Researcher: The surface this nanobody covers is a patch of helices and neighbouring loops on an HMA domain-containing protein from Mycoplasmatota.

Target sequence: MTTTRRFSVPIKCASCNVTFEKLFSKYEDLQWFANVSEKILKIVADEEKYSDEFIEELLKSVGYVAERID

Starting nanobody: QVKLEESGGGSVQAGGSLRLSCAASGHLGSNIVMGWFRQVPGKEREGVARILVSVDLPWYADSVRDRFTISQDNAKNTVYLQMNSLKLEDTAIYYCTLIQFDPGPRGRRYEVWGQGTQVTVSS

Here is the predicted structure of the unmutated complex.
């Protein structure tokens, strides 16, 4: 079942969007949206297929320590 | 079972260079992060550099950024750490690591550590 989740991520600038595109582009059933000013990454995906732990680990691999906030 | 085969390391004078290699064998998934942690005896391990293999996306600790370069040879499942402009504080045991994590309801995080390679930088 597809859900919307919000993660707190230390997003600093537009270069973060290039990184997020590289991270998530191969997952065709996952949409992402970054809000730089609020430092929030929104994920729209099946929560059982793309668990919080999977998303957090993927972000951690490139240096982002993320925390689910909703 | 995934295994890591480490090579490289040794002693070098400050300002010198070394290259570490780490080859992975066994059943590898699609989401693999390979890289190095280092540890000075009596201190906590710290991440040095890693690469998300599938998308060739590296990460570096601030202390080594611009001096170290991580790269990969996909055909050999091997990563390399080129360490340039080495400093005394780079002296440590360097552990190759592989982290595998897959999506799906049964996806599991799997972590492997190499035996470690001594890097010694002298003045």
């Amino acid at each position: 079942m597809t859900t919307t989740r919000r993660f707190s991520v230390p997003i600093k600038c537009a270069s973060c969007n290039v990184t997020f595109e590289k991270l998530f582009s191969k997952y065709e059933d996952l949409q992402w949206f970054a809000n730089v000013s609020e430092k929030i990454l929104k994920i729209v995906a099946d929560e059982e297929k793309y668990s919080d732990e999977f998303i957090e680990e993927l972000l951690k691999s490139v240096g982002y320590v993320a925390e689910r906030i909703d | 079972q995934v295994k890591l085969e480490e090579s490289g390391g040794g002693s070098v004078q400050a300002g010198g260079s070394l290259r570490l290699s780490c080859a992975a064998s066994g059943h590898l998934g699609s989401n693999i992060v390979m890289g190095w942690f280092r540890q000075v005896p009596g201190k906590e391990r710290e991440g040095v550099a890693r690469i998300l293999v599938s998308v060739d996306l590296p990460w570096y600790a601030d202390s080594v950024r611009d001096r170290f370069t991580i790269s990969q040879d996909n055909a050999k499942n091997t990563v390399y750490l080129q360490m340039n402009s080495l400093k005394l504080e780079d002296t440590a045991i360097y552990y190759c690591t592989l982290i595998q994590f897959d999506p799906g309801p049964r996806g599991r995080r799997y972590e492997v550590w190499g035996q470690g390679t001594q890097v010694t930088v002298s003045s």

Numbering is sequential along each chain, with no antibody scheme. How do the two meet?

Modeller: Every structure and binding outcome here comes from computation, not measurement. The binder's CDR1 reaches target Lys26 and Tyr27, CDR2 covers target Lys22, Lys26 and Lys60 through Gly63, and CDR3 lies over target Lys49, Tyr50, Phe54, Glu57 and Leu58. Mutations are always in the binder, and each variant builds on the incumbent, the best design so far.

Researcher: True or false: Leu57 to Ser in CDR2, with Arg109 to Lys in CDR3, is predicted to outperform the starting design.

Modeller: False, it falls far short, with no reliable placement on the target. In the incumbent, Leu57 rests against target Lys22 and Val62, and Arg109 forms a salt bridge with target Glu57. Serine gives up hydrophobic bulk and lysine changes the charged group's geometry, so either could be responsible.

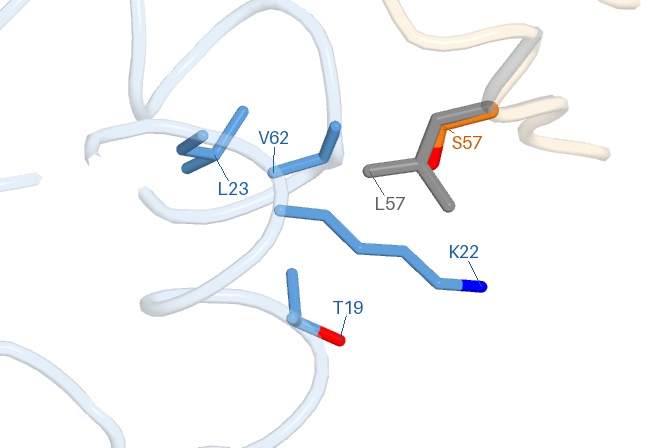
Leu57 to Ser, overlaid on the earlier pose near target Lys22, Leu23 and Val62, with the old side chain gray, the new one orange and target residues blue. Only one of the repeated predictions is pictured each time, with dashes for its possible hydrogen bonds; only those that persist from model to model count as bonds in the text.

Researcher: Is predicted binding tighter or looser after Val53 to Thr in CDR2 and Gly104 to Thr in CDR3?

Modeller: Neither, really, so the incumbent stays. Position 53 has no lasting target contact either way. Thr104 loses glycine's backbone hydrogen bond to target Lys49 and only grazes that loop, which suggests the bond is dispensable.

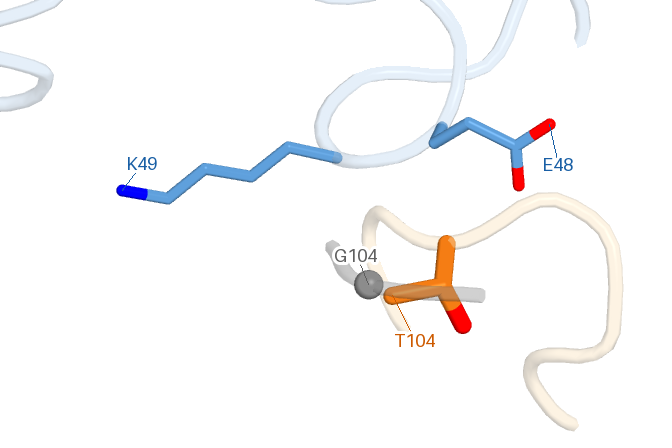
Gly104 to Thr beside target Glu48 and Lys49.

Researcher: What happens to predicted affinity with Asn31 to Trp in CDR1 and Phe101 to Gly in CDR3?

Modeller: It falls sharply, and the binding geometry becomes uncertain. Asn31 hydrogen-bonds to target Lys26 and Tyr27, while Phe101 lies against target Phe54, Glu57 and Leu58. Glycine probably leaves that largely hydrophobic patch uncovered, though tryptophan may also crowd its site.

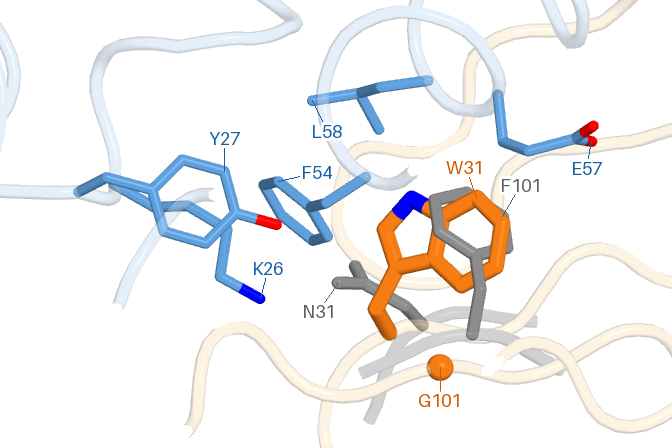
Asn31 to Trp and Phe101 to Gly near target Lys26, Tyr27, Phe54, Glu57 and Leu58.

Researcher: Would Gly104 to Phe with Arg109 to Gln be expected to bind better or worse than the incumbent?

Modeller: Worse. Phe104 keeps the backbone bond and leans on target Glu48 and Lys49, and binder Pro103 gains packing too. Neutral Gln109 still touches target Glu57 but cannot form the salt bridge, a loss that may outweigh the added contact.

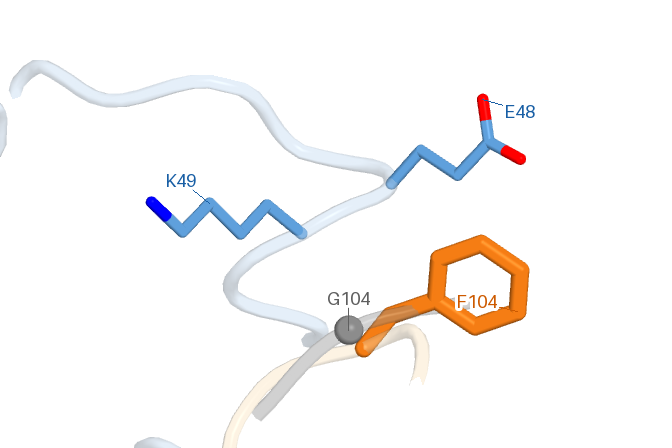
Gly104 to Phe beside target Glu48 and Lys49.

Researcher: True or false: Gly104 to Pro with Arg109 to Gln beats the incumbent in predicted binding.

Modeller: False, it does far worse, and no dependable complex emerges. Only position 104 differs from the previous variant, so proline accounts for the further drop. Its rigid ring probably prevents the loop shape needed beside target Lys49.

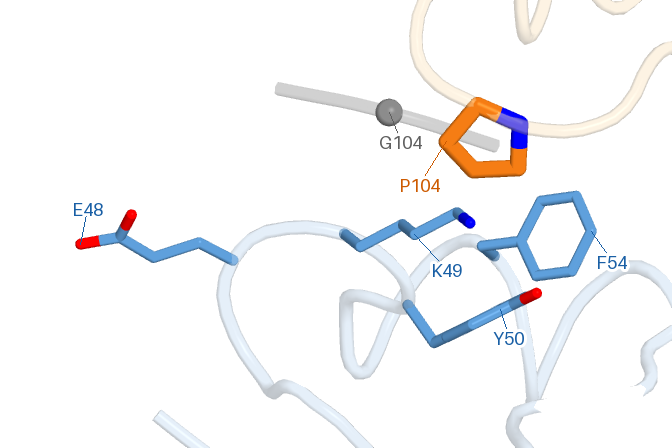
Gly104 to Pro near target Glu48, Lys49, Tyr50 and Phe54.

Researcher: Tighter or looser in the model after Ser30 to Glu in CDR1 and Gly104 to Arg?

Modeller: Tighter, and this becomes the incumbent. Glu30, like serine, only brushes target Lys26, while Arg104 trades the backbone bond for slight contact with target Glu48, Lys49 and Ser51. Elsewhere, binder Asn31 settles on target Phe54, binder Leu52 meets target Leu58, and binder Pro103 leaves target Tyr50 and bonds backbone to backbone with target Ser51. The hydrogen bonds to target Lys26 disappear. The gain may come from this reseating, but neither mutation can take sole credit.

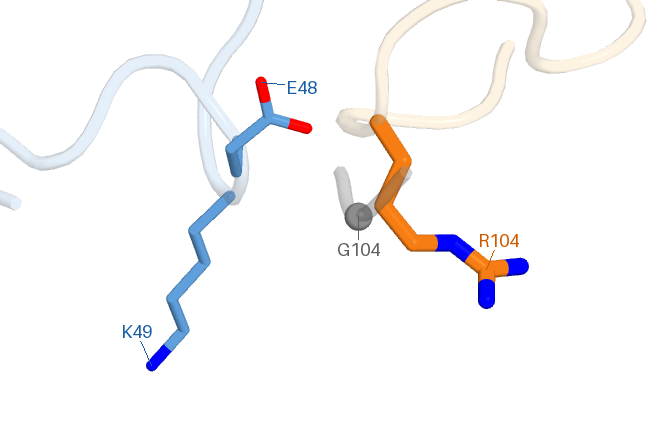
Gly104 to Arg beside target Glu48 and Lys49.

Researcher: Describe the change in predicted affinity from Ser54 to Asn in CDR2 and Ile99 to Leu in CDR3.

Modeller: It falls. Asn54 now presses on target Lys26 and Leu99 on target Glu57, where their predecessors hardly reach. Binder Arg109 also loses its close approach to the like-charged target Lys60. These changes look harmless or helpful, so the contacts leave the decline unexplained.

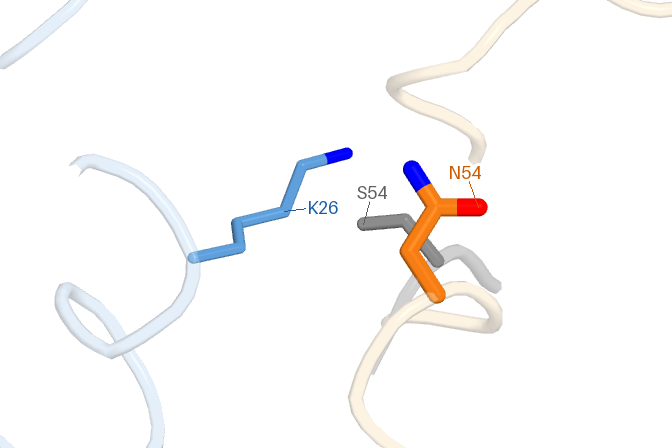
Ser54 to Asn beside target Lys26.

Researcher: Is Arg50 to Gln in CDR2, with Arg104 to His, predicted to bind better or worse?

Modeller: Worse than the incumbent. Gln50 keeps the hydrogen bonds to the backbone of target Lys60 and Ser61 but loses arginine's packing against Ser61. His104 only skims target Glu48 and Lys49. The newly gained contacts of binder Asn31, Leu52 and Pro103 also vanish, so the earlier reseating seems undone.

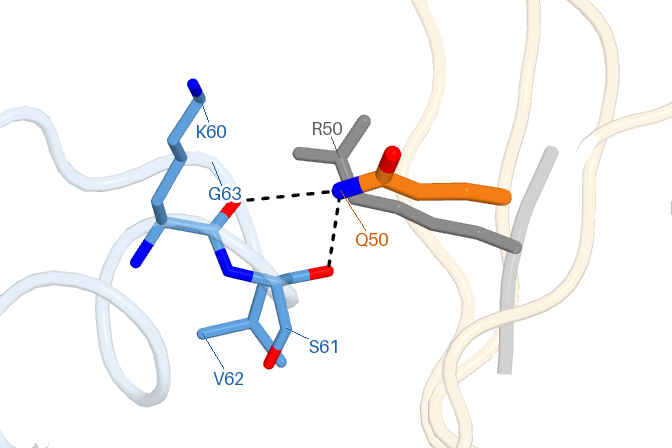
Arg50 to Gln near target Lys60, Ser61, Val62 and Gly63.

Researcher: True or false: Val55 to Ile in CDR2, with Phe101 to Tyr, would outperform the incumbent in the model.

Modeller: False, it underperforms badly and finds no convincing fit. Val55 sits just within reach of target Lys22 and Lys26, whereas Phe101 is well seated on target Phe54 and Leu58. Tyrosine's polar hydroxyl may be hard to accommodate there, although the larger isoleucine cannot be ruled out.

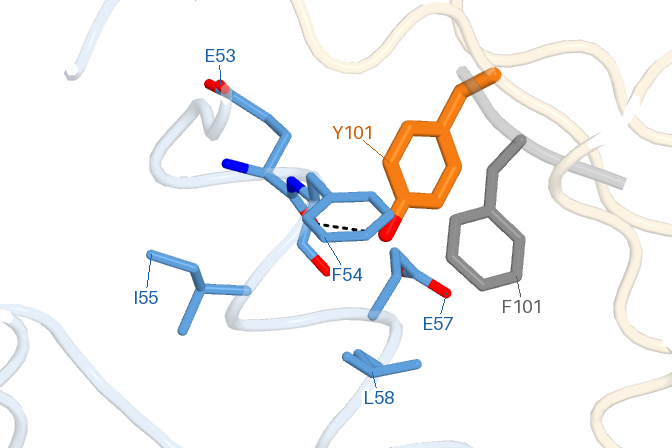
Phe101 to Tyr near target Phe54, Glu57 and Leu58.

Researcher: Do Asn31 to His and Arg104 to Gly tighten or loosen predicted binding?

Modeller: They loosen it. His31 keeps the hydrogen bond to target Tyr27 and the contact with target Phe54, and adds packing on Tyr27. Gly104 recovers its backbone bond to target Lys49, but binder Pro105 comes off target Ser51. The cost may therefore lie in CDR3.

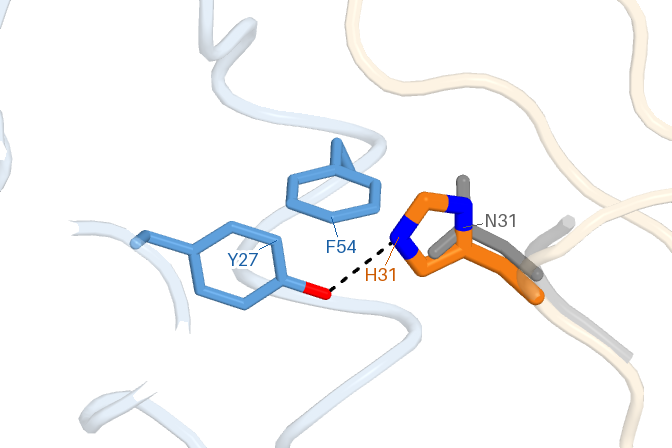
Asn31 to His beside target Tyr27 and Phe54.

Researcher: How does predicted affinity respond to Phe101 to Val with Arg109 to Phe?

Modeller: It drops steeply, leaving no trustworthy model of the complex. Valine is hydrophobic but probably too short to cover target Phe54 and Leu58, and phenylalanine has no charge to pair with target Glu57.

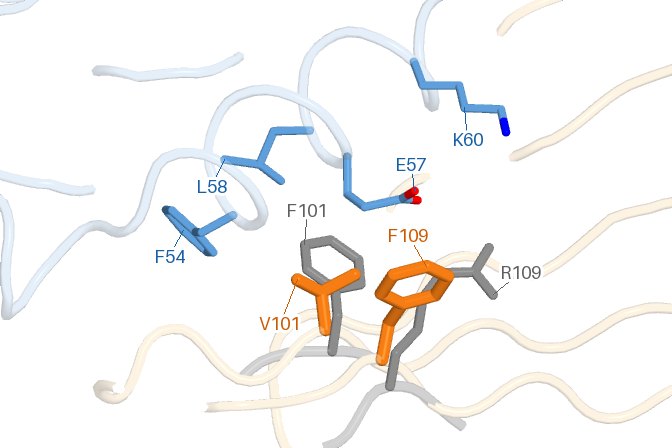
Phe101 to Val and Arg109 to Phe near target Phe54, Glu57, Leu58 and Lys60.

Researcher: Better or worse predicted binding for Arg50 to Thr, with Pro105 to Val in CDR3?

Modeller: Much worse, and the binder's position is unresolved. Threonine likely cannot reach the backbone of target Lys60 and Ser61 as arginine and glutamine do. Replacing Pro105, which rests on target Glu48 and Ser51, may also slacken the loop.

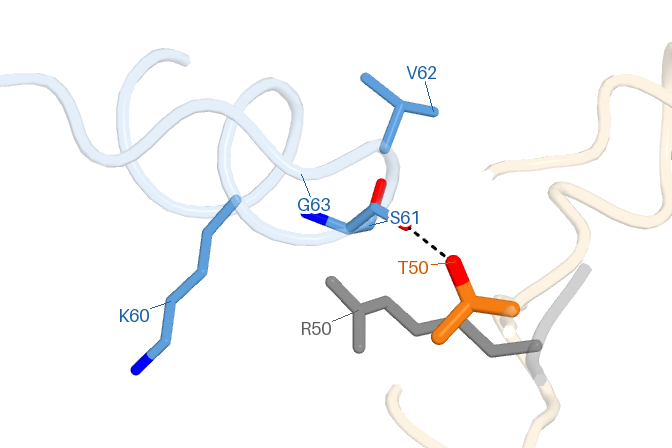
Arg50 to Thr near target Lys60, Ser61, Val62 and Gly63.

Researcher: True or false: Asn31 to His with Ile99 to Val is predicted to beat the incumbent.

Modeller: True, and both mutations carry forward. His31 again hydrogen-bonds to target Tyr27, and its ring lies against that residue and target Phe54, a plausible fit for aromatic neighbours. Val99, like isoleucine, scarcely meets target Glu57. Binder Glu30 now forms a salt bridge with target Lys26. Histidine's appearance here suggests that losing Arg104 hurt the earlier His31 variant, though Val99 may contribute too.

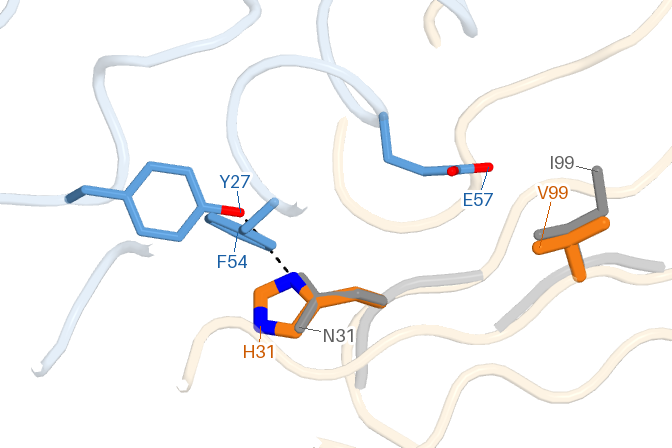
Asn31 to His and Ile99 to Val near target Tyr27, Phe54 and Glu57.

Researcher: Tighter or looser, as computed, after Leu52 to Thr in CDR2 and Arg109 to Thr?

Modeller: Far looser, with no credible docking arrangement. Leu52 supplies hydrophobic contact with target Leu58, and Arg109 pairs with target Glu57. A short, neutral, polar threonine seems poorly suited to either job.

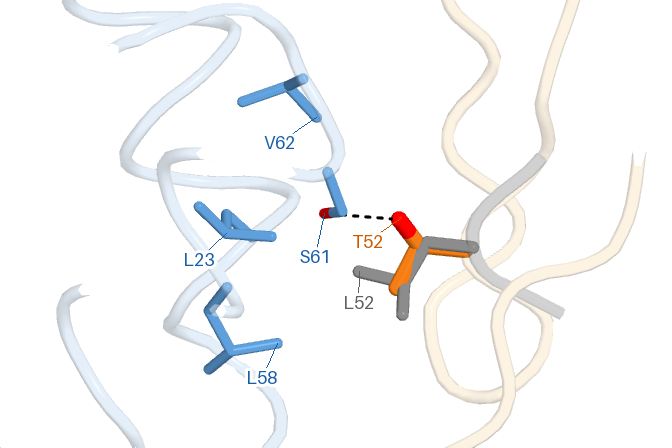
Leu52 to Thr near target Leu23, Leu58, Ser61 and Val62.

Researcher: Describe predicted affinity after Phe101 to Ala and Pro103 to Asn, both in CDR3.

Modeller: It falls a long way, and the pose is in doubt. Both original residues lie against target Phe54, and Pro103 also hydrogen-bonds through its backbone to target Ser51. The pair presumably strips away hydrophobic cover and loop rigidity together.

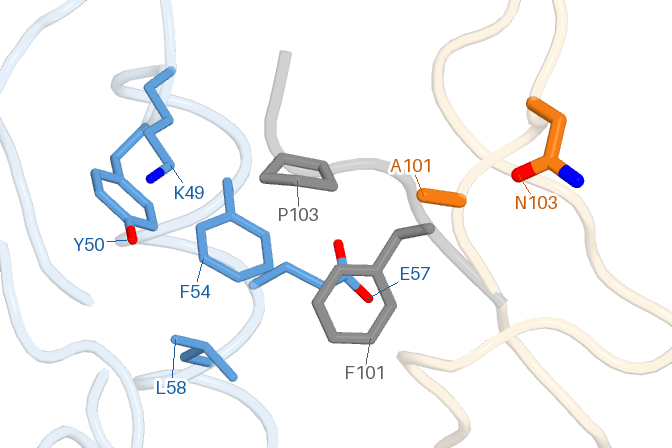
Phe101 to Ala and Pro103 to Asn, overlaid on the earlier pose near target Tyr50, Phe54, Glu57 and Leu58.

Researcher: Should Gly107 to Ser and Tyr110 to Leu, also in CDR3, bind better or worse according to the model?

Modeller: Better, making this the new incumbent. Neither position keeps up any target contact before or after, so the interface offers no explanation. An effect on the loop's own shape is possible, but that is conjecture.

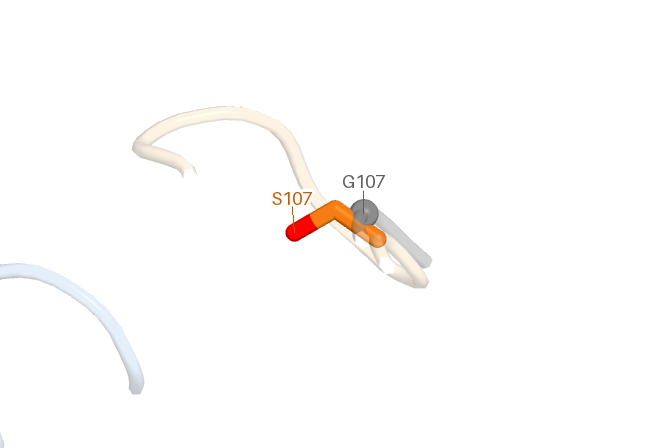
Gly107 to Ser, with no target residue near enough to be drawn.

Researcher: True or false: Leu52 to Tyr with Arg104 to Lys improves on the incumbent's predicted binding.

Modeller: False, it underperforms. Tyr52 keeps contact with target Leu58, reaches target Leu23 and hydrogen-bonds to target Tyr27, while Lys104 skims the same loop as arginine. Binder Val55 gains packing on target Lys26, but binder Glu30 loses its salt bridge to that lysine, which may cancel the gains.

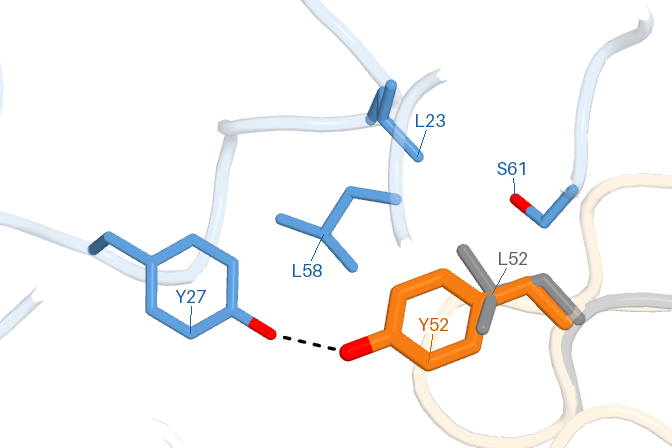
Leu52 to Tyr near target Leu23, Tyr27, Leu58 and Ser61.

Researcher: Is modelled binding tighter or looser after Ser54 to Gln and Pro105 to Arg?

Modeller: Looser. Gln54 goes beyond serine's faint contact, lying against target Lys26 and making a backbone hydrogen bond with it. Arg105 gives up proline's packing on target Glu48 and Ser51, and forms no salt bridge despite the nearby target glutamates. Losing that snug, rigid proline may be the cost.

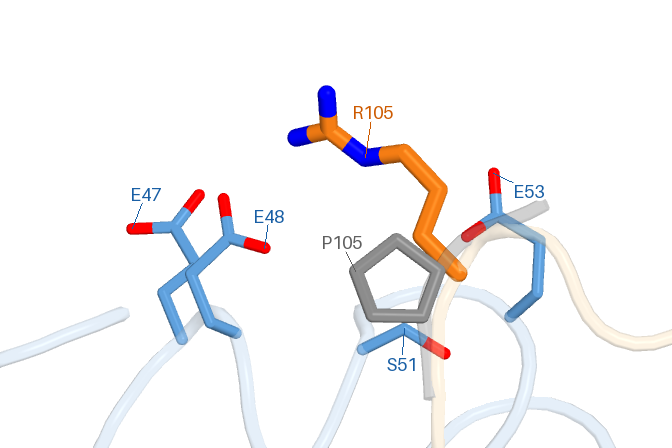
Pro105 to Arg near target Glu47, Glu48, Ser51 and Glu53.

Researcher: Which design comes out best overall?

Modeller: The one carrying Ser30 to Glu, Asn31 to His, Ile99 to Val, Gly104 to Arg, Gly107 to Ser and Tyr110 to Leu. It is predicted to bind far better than the start, with a confidently modelled interface.

Final nanobody: QVKLEESGGGSVQAGGSLRLSCAASGHLGEHIVMGWFRQVPGKEREGVARILVSVDLPWYADSVRDRFTISQDNAKNTVYLQMNSLKLEDTAIYYCTLVQFDPRPRSRRLEVWGQGTQVTVSS

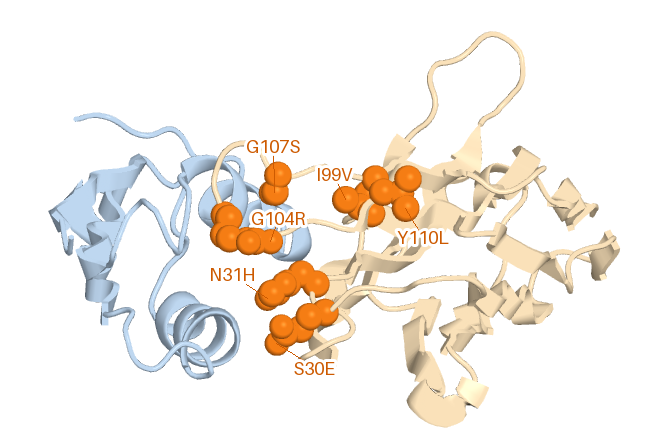
The whole final complex, with the target pale blue, the binder pale orange and side chains that differ from the start as orange spheres.

Researcher: So what does this target want from a binder?

Modeller: The predictions favor hydrophobic cover for its helices: binder Phe101 on target Phe54 and Leu58, Leu52 on target Leu58, Val33 on target Ser61, and Leu57 and Trp59 around target Val62. Around that core, they favor binder Arg109 pairing with target Glu57, the long Arg50 reaching the backbone of target Lys60 and Ser61, Glu30 opposite target Lys26, and His31 against target Tyr27 and Phe54. Beside target Ser51, they favor prolines at binder positions 103 and 105, with arginine between them.

Because mutations come in pairs, most individual preferences remain inferences. Still, every variant replacing binder Phe101 or Arg109 fares worse, even with a close chemical relative. The predictions also argue against proline at binder position 104, short polar residues at 50, 52 or 57, and adding contacts at the expense of an existing salt bridge.